Target, a DUF2786 domain-containing protein from Nocardia: MGTDNFARISRLRALIDHANTGAGERATAQRMLDRLLRKTGGGNASRPSDRVYGERHHRPGRHATTAAIVESVREDISFARTFAPGAPGEVIVHSPLAAAPAELTVAVTTPFADQIVVTIDDIPPQWGWESDEFDRIVATRDLRALADELAEIIDAYNHYGPDVGPRFFRTIRAQQTTLIR

Starting binder, a 66-residue minibinder: SRAEELLEESKEIYEENKDDEDLGGRRKIPRIFLRYYQQALEKSKNEERVEELGEELLEYIRRRLQ

Modelled complex:
């Protein structure tokens, strides 16, 4: 098991949001979280001037928002497959989802209110996995591109701010391997 | 052409709604699909199939806004 910064991020957010956390402890946890998010490349750099003024204040609660986002992401994944090429040369689109093997599945789940996990499964071995120069099994360019597309789809629903953090954390997994945090 | 008109209409709807965060962001449509349709329009020989994609994209966008 590799180090999972997702779990660290979740624990820090729980500490920050807990009603009994003291102001000093909360501030320290926030600084640690900001450093971790910057290190993972999961969002914009945290600074006071990064906030976009004019945020909506009538948003649904976090649980309802995450569930709505998950449903929208599932619809987007299904829709992306409509760009599948027909006969060679007739329609040219650079969508890994549209080009992916038909048996491949993509599941979108939300194990916690602020977490969305996308799992790519039923991956044909010769399409998605290859041996590197050290005989280690790694994701192919095609599988990596699929993971990148899924991240782009889901990240369209996310945001970051200096005092707000992301709307949710997301992880893209291929079977049991984490490709994107 | 019809395919180009579909692209421009889809872009207009996207721009009109890109900042709408009501309903928890549910109305957001990833810009990636506009990019894919534009690629099809620019690179594909099959005008009929490209028009079908454009109509499907526009319907998808409108359905998301309901």

The site combined helical and loop surfaces of the target. Its Phe79, Ala80 and Phe83 formed a hydrophobic patch, flanked by acidic Glu75, Asp76 and Glu149, by Ile153, Ala156 and Tyr157, and by a loop running from Gly89 to Ser95. The binder met this surface mainly with its second and third helices and the loop between them.

Nothing was measured experimentally; all structures and binding effects were computational predictions. Each step made one or more swaps in the parent, the best design up to then.

## Step 1: R49G

Following R49G, the binder was predicted to bind far less tightly than the parent, here the starting design. Arg49, early in helix 3, had rested against the target's Val91, and the variant found no reliable pose. Glycine removes the side chain and tends to destabilize helices, so either effect could have been responsible. The swap was dropped.

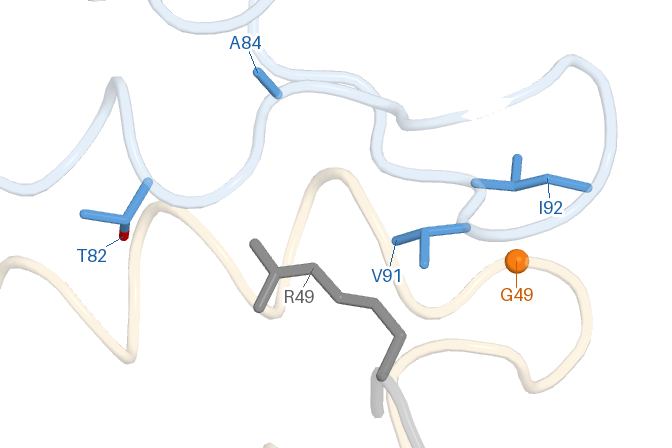
R49G near the target's Thr82, Ala84, Val91 and Ile92, with the old side chain gray, the new one orange and target residues blue. The close-ups each come from a single predicted structure, whose polar contacts are dashed; the description keeps to bonds found in a majority of the models.

## Step 2: P30I and F33L

P30I with F33L was expected to weaken the complex. In helix 2, Pro30 had lain against the target's Asp76, Ile153 and Ala156, whereas Ile30 made no lasting contact. Leu33 kept Phe33's contacts with the target's Phe79 and Ala80 but missed Asp76. The binder shifted, bringing its Ile29 onto Asp76 and Ile153. Poorer packing probably cost it, though the swaps could not be separated. Neither was kept.

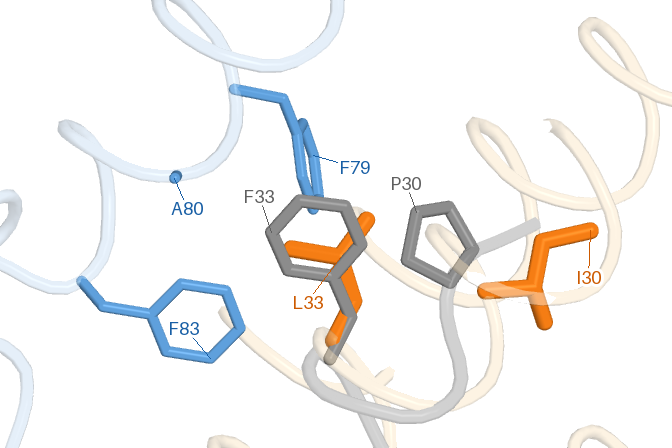
P30I and F33L, shown with the target's Phe79, Ala80 and Phe83.

## Step 3: A40Q

Following A40Q, the target was predicted to be bound far worse. Ala40 in helix 2 had only grazed the target's Val91, Ile92 and Val93, and Gln40 likewise only brushed Phe83, Ile92 and Val93. Meanwhile, the binder's Gln39 and Tyr60 lost hydrogen bonds to the target backbone, and its Ser44 left Val91. In this parent, the longer side chain apparently disturbed its neighbours without packing well itself. Ala40 stayed.

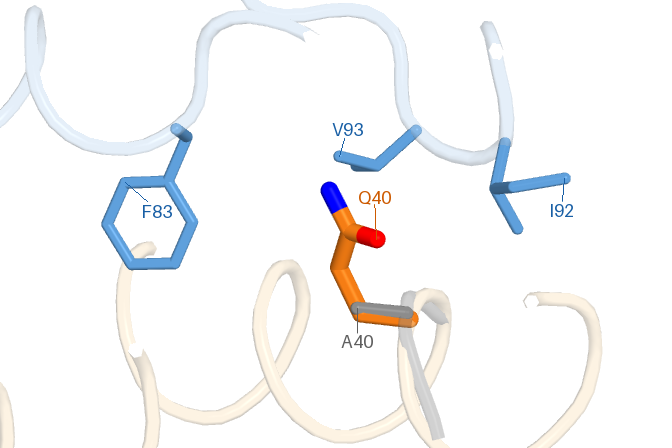
A40Q beside the target's Phe83, Ile92 and Val93.

## Step 4: I29M

I29M made the binder bind better in the prediction. Ile29 in helix 2 had held no steady contact, but Met29 settled against the target's Asp76 and Ile153. Methionine is longer and more flexible than branched isoleucine, which plausibly let it reach this surface. As the pose shifted, the binder's Arg26 met the target's Gly61 and its Lys45 formed a backbone hydrogen bond with Gly89, although its Tyr60 lost backbone bonds to Glu75 and Asp76. This variant became the parent.

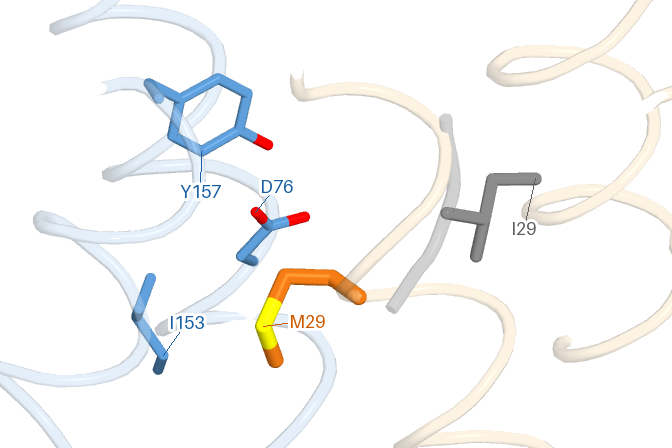
I29M with the target's Asp76, Ile153 and Tyr157.

## Step 5: Y36R and Q39L

With Y36R and Q39L, both in helix 2, the binder was predicted to bind about as tightly as the parent. Tyr36 had packed against the target's Phe83, Val93 and Ser95 and hydrogen-bonded to Glu149. Arg36 still touched Phe83 and Val93, hydrogen-bonded to Ser95 and formed a salt bridge with Glu149, suiting a spot that is both greasy and acidic. Leu39 gave up Gln39's packing and backbone hydrogen bond at the target's His94. Gains and losses may have cancelled, and the parent was retained.

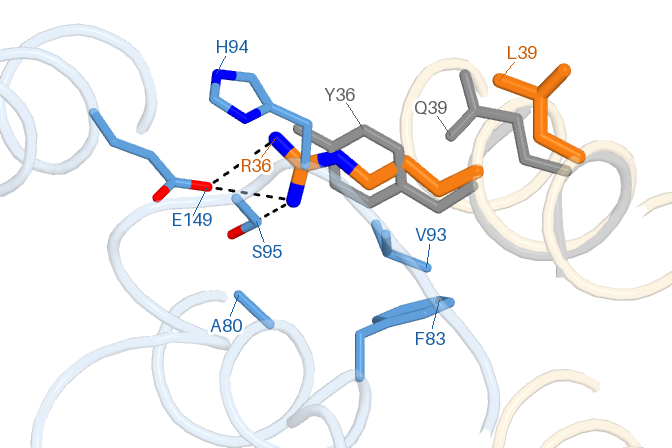
Y36R and Q39L among the target's Ala80, Phe83, Val93, His94, Ser95 and Glu149.

## Step 6: Y37A

Y37A was expected to weaken the complex greatly. Tyr37 in helix 2 had leaned on the target's Phe83, and with alanine there the binder could not be placed confidently. A methyl group cannot cover an aromatic neighbour as a ring can, and the tyrosine may also have supported the binder's own fold. It was left in place.

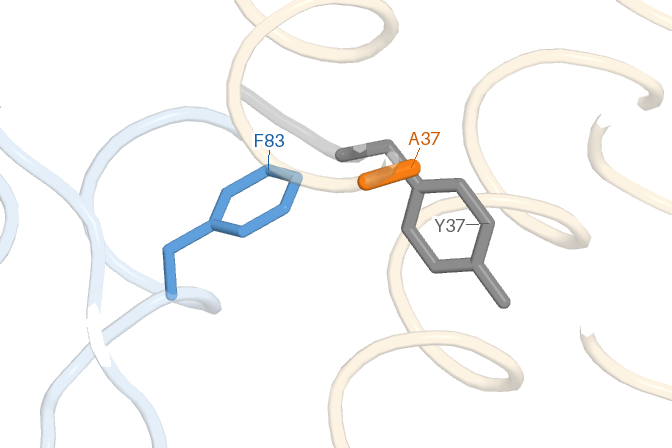
Y37A next to the target's Phe83.

## Step 7: Q39L

Following Q39L alone, the target was predicted to be bound far worse, and no dependable pose emerged. Leucine lacks the amide with which the binder's Gln39 had hydrogen-bonded to the backbone of the target's His94. Since the same swap was tolerated in step 5, Arg36 had probably compensated there through its bonds to the target's Ser95 and Glu149. The swap was discarded.

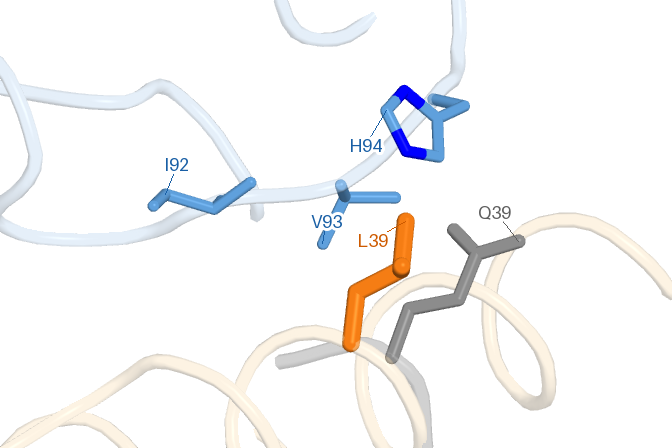
Q39L alongside the target's Ile92, Val93 and His94.

## Step 8: N46D and E55D

N46D and E55D together made no real difference to predicted binding. Asn46, in the loop after helix 2, had packed against the target's Glu90 and hydrogen-bonded to it, including backbone to backbone. Asp46 lost these contacts, perhaps through charge repulsion, and the binder's Lys45 let go of the target's Gly89. Position 55 in helix 3 had no steady contact either way. The contacts did not explain why these losses cost so little. The parent stood.

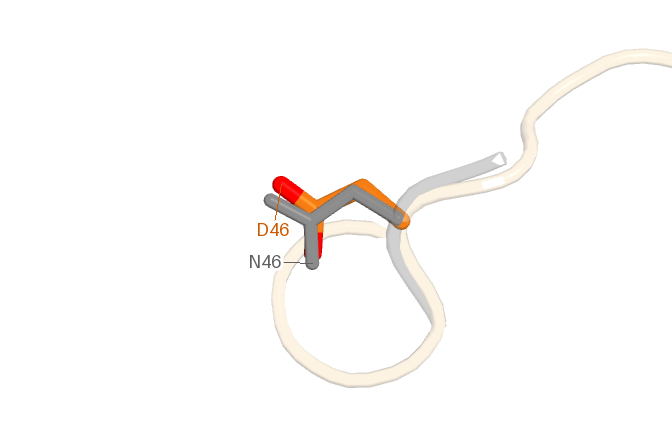
N46D, with no target residue close enough to be drawn.

## Step 9: Y60W

Following Y60W, the binder was predicted to bind far less tightly. Tyr60 in helix 3 had packed against the target's Phe79 while hydrogen-bonding to Asp76. The tryptophan variant had no credible pose. Its larger ring system lacks the hydroxyl and may not have fitted between those residues. Tyr60 was kept.

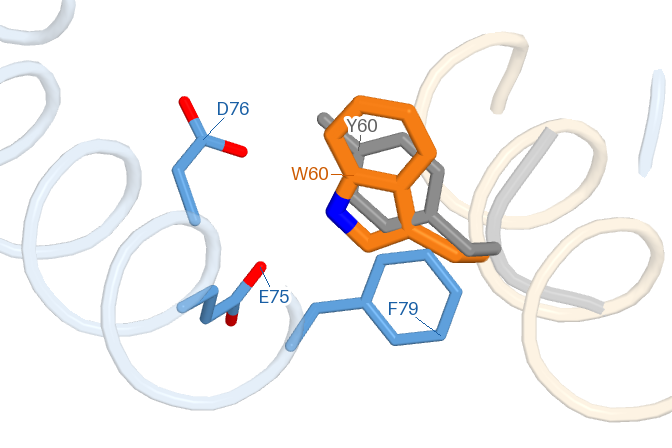
Y60W near the target's Glu75, Asp76 and Phe79.

## Step 10: F33L

F33L by itself was expected to weaken the complex severely. The binder's Phe33 had spanned the target's Asp76, Phe79 and Ala80, while Leu33 touched Phe79 and Phe83 in a shifted pose. The binder's Tyr36 came off Phe83, and its Gln39 lost the backbone bond to His94. Together with step 2, this suggested that the broad phenyl ring seated helix 2 better than leucine could. The swap was rejected.

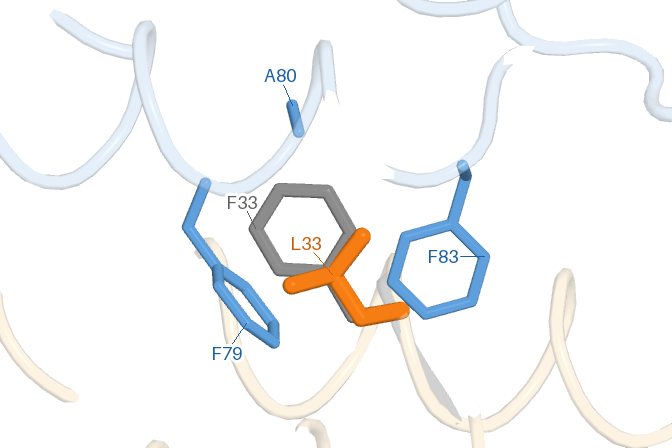
F33L against the target's Phe79, Ala80 and Phe83.

## Step 11: Y36W and L65I

Following Y36W and L65I, the target was predicted to be bound far worse, with no trustworthy pose. The binder's Tyr36 had sat among the target's Phe83, Val93, Ser95 and Glu149, whereas Leu65, at the end of helix 3, had merely skimmed Arg59. Rigid tryptophan may have failed to reach Glu149 as tyrosine and arginine did, but a contribution from Ile65 could not be excluded. Both were dropped.

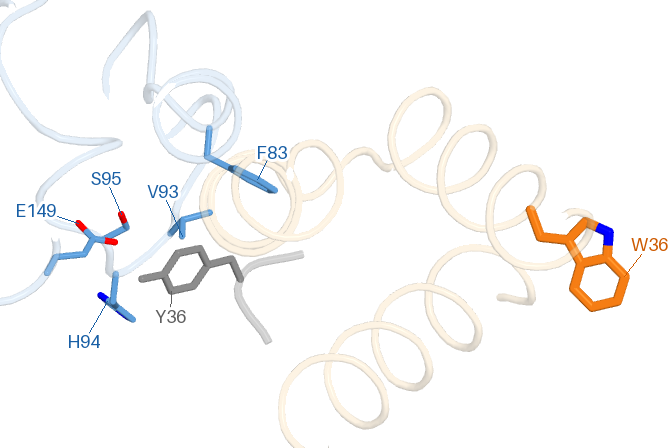
Y36W with the target's Phe83, Val93, His94, Ser95 and Glu149.

## Step 12: L23R and K43Y

L23R and K43Y made the binder bind far worse in the prediction, leaving its placement uncertain. Leu23, in the loop before helix 2, had lightly touched the target's Gly61 and Arg62. Lys43, at the end of that helix, had packed against Ile92 and hydrogen-bonded to His94. Arg23 might have been repelled by the target's nearby arginines, or Tyr43 might have been too bulky; neither was tested alone. The parent remained.

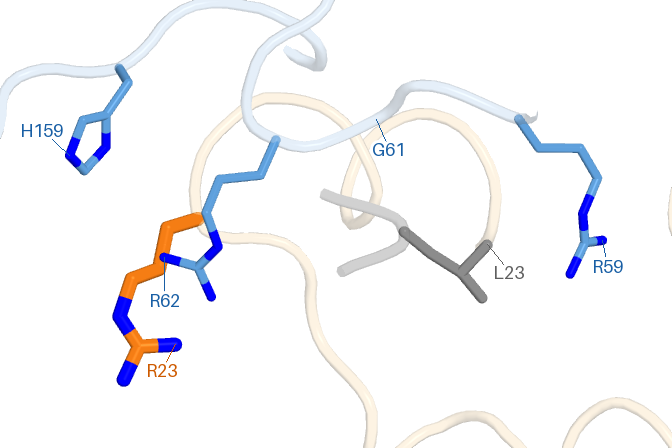
L23R near the target's Arg59, Gly61, Arg62 and His159.

## Step 13: I32F

Following I32F, the binder was predicted to bind far less tightly, and no convincing pose was found. In this parent, Ile32 of helix 2 had hardly touched the target's Glu152, so lost contacts did not explain the result. A large ring may have crowded this acidic edge of the site. Ile32 stayed.

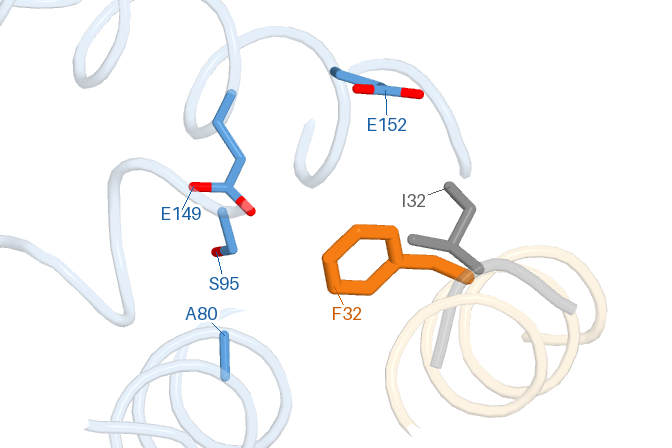
I32F among the target's Ala80, Ser95, Glu149 and Glu152.

## Step 14: E4R and K43H

E4R with K43H was expected to strengthen the complex. Position 4 in helix 1 made no steady target contact before or after. The binder's His43 kept Lys43's packing against the target's Ile92 but lost the hydrogen bond to His94. The pose shifted, giving the binder's Asp20 a salt bridge with the target's Arg56 and setting its Glu56 against Phe79. The benefit may have come from these more distant contacts, and neither swap could be credited alone. Both were carried into the new parent.

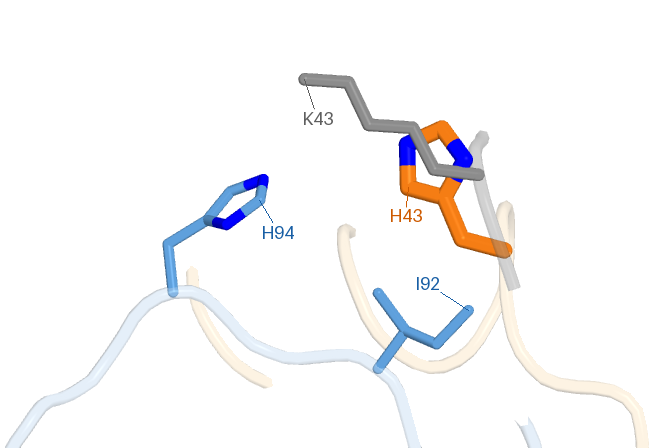
K43H beside the target's Ile92 and His94.

## Step 15: A40Q and E56I

Following A40Q and E56I, the target was predicted to be bound about as well as by the parent. The binder's Ala40 had made a backbone hydrogen bond with the target's Ile92; Gln40 instead packed against Phe83, Ile92 and Val93. In helix 3, Ile56 touched the target's Phe79, as Glu56 had. The binder shifted, and its Tyr36 and Gln39 lost their bonds to Glu149 and His94. Glutamine cost less than in step 3, possibly because of Ile56 or the changed parent. Neither swap was adopted.

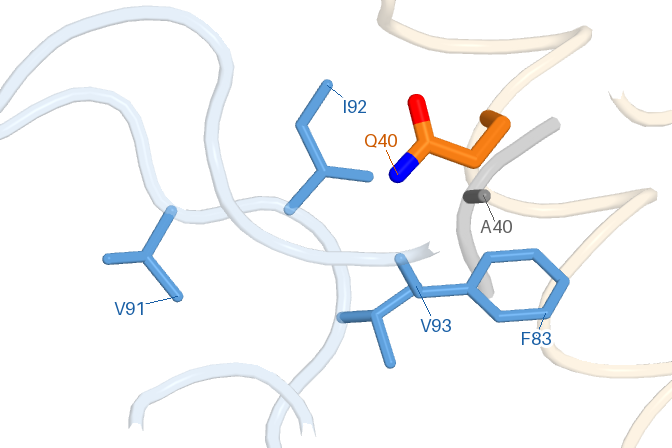
A40Q with the target's Phe83, Val91, Ile92 and Val93.

## Step 16: Y60F

Y60F made the binder bind worse in the prediction. Its Phe60 packed against the target's Glu75, Asp76 and Phe79 but, lacking a hydroxyl, could not hydrogen-bond to Asp76. The pose moved, breaking the salt bridge from the binder's Asp20 to the target's Arg56 and pulling its Met29 off Asp76. With step 9, this suggested that both tyrosine's size and its hydroxyl mattered. The swap was dropped.

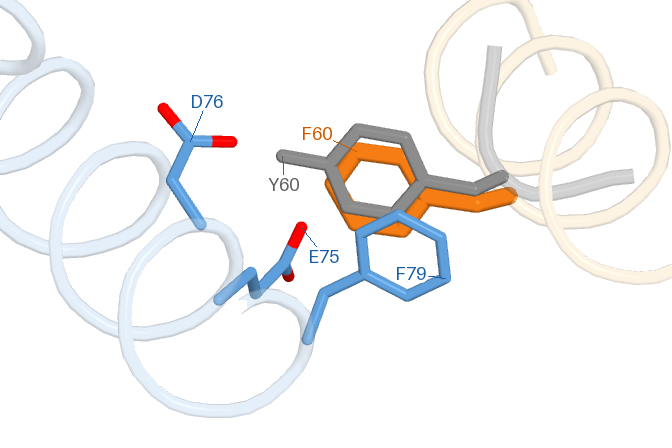
Y60F beside the target's Glu75, Asp76 and Phe79.

## Step 17: Q39L and L65I

Following Q39L and L65I, the binder was predicted to bind far less tightly and had no reliable pose. Its Leu65 had only brushed the target's Arg56, while Gln39 had bonded to the His94 backbone. Losing that bond without Arg36 present was the likelier cause, as in step 7, although L65I was never tried alone. Neither was kept.

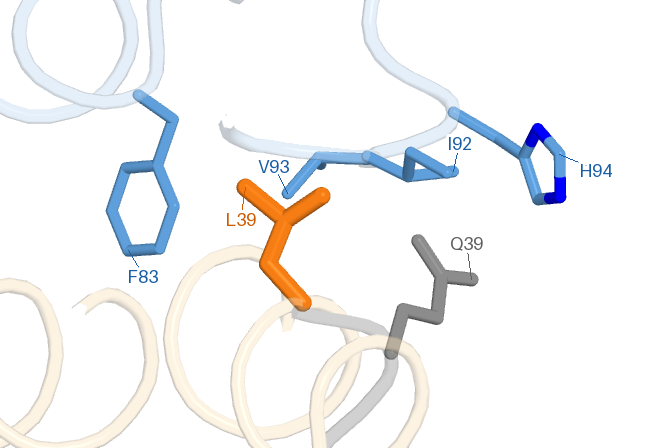
Q39L near the target's Phe83, Ile92, Val93 and His94.

## The final design

The best design came from step 14 and carried E4R, I29M and K43H. It was predicted to bind far better than the start, with a confidently modelled interface.

Final binder: SRARELLEESKEIYEENKDDEDLGGRRKMPRIFLRYYQQALEHSKNEERVEELGEELLEYIRRRLQ

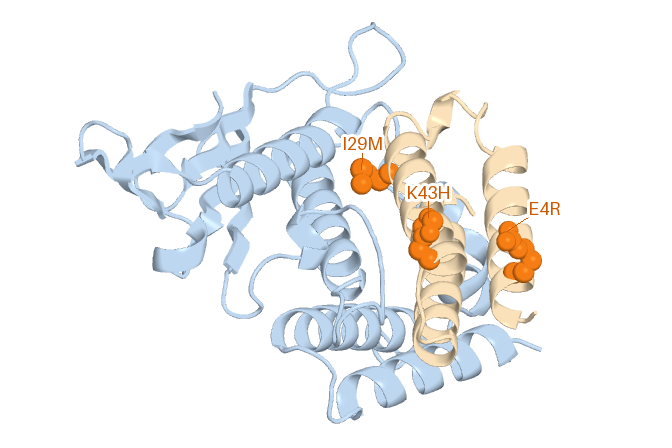
The whole final complex, with the target pale blue, the binder pale orange and the side chains that differ from the start as orange spheres.

## What the target wanted

The predictions favored an aromatic centre on the binder: Phe33 over the target's Asp76, Phe79 and Ala80, Tyr37 on Phe83, and Tyr60 on Phe79 with its hydroxyl available to Asp76. Position 29 benefited from flexible, hydrophobic methionine, which finally touched the target's Asp76, Ile153, Ala156 and Tyr157. Position 36 suited a side chain that could both pack and bond to Glu149, either tyrosine or, with Leu39, arginine.

Along the target's loop, the predictions favored binder Gln39 bonding to the His94 backbone, Arg49 against Val91, and alanine as the safer choice at 40. His43 against Ile92 was favored together with Arg4. Salt bridges lined the rim, from binder Asp20 and Asp22 to target Arg56 and Arg62, and from binder Arg63 and Arg64 to the acidic Glu75 and Asp76 patch, though none of these binder residues was swapped.

The predictions argued against shrinking binder residues 33 or 37, glycine at 49, phenylalanine at 32, tryptophan or phenylalanine at 60, and leucine at 39 without a compensating change.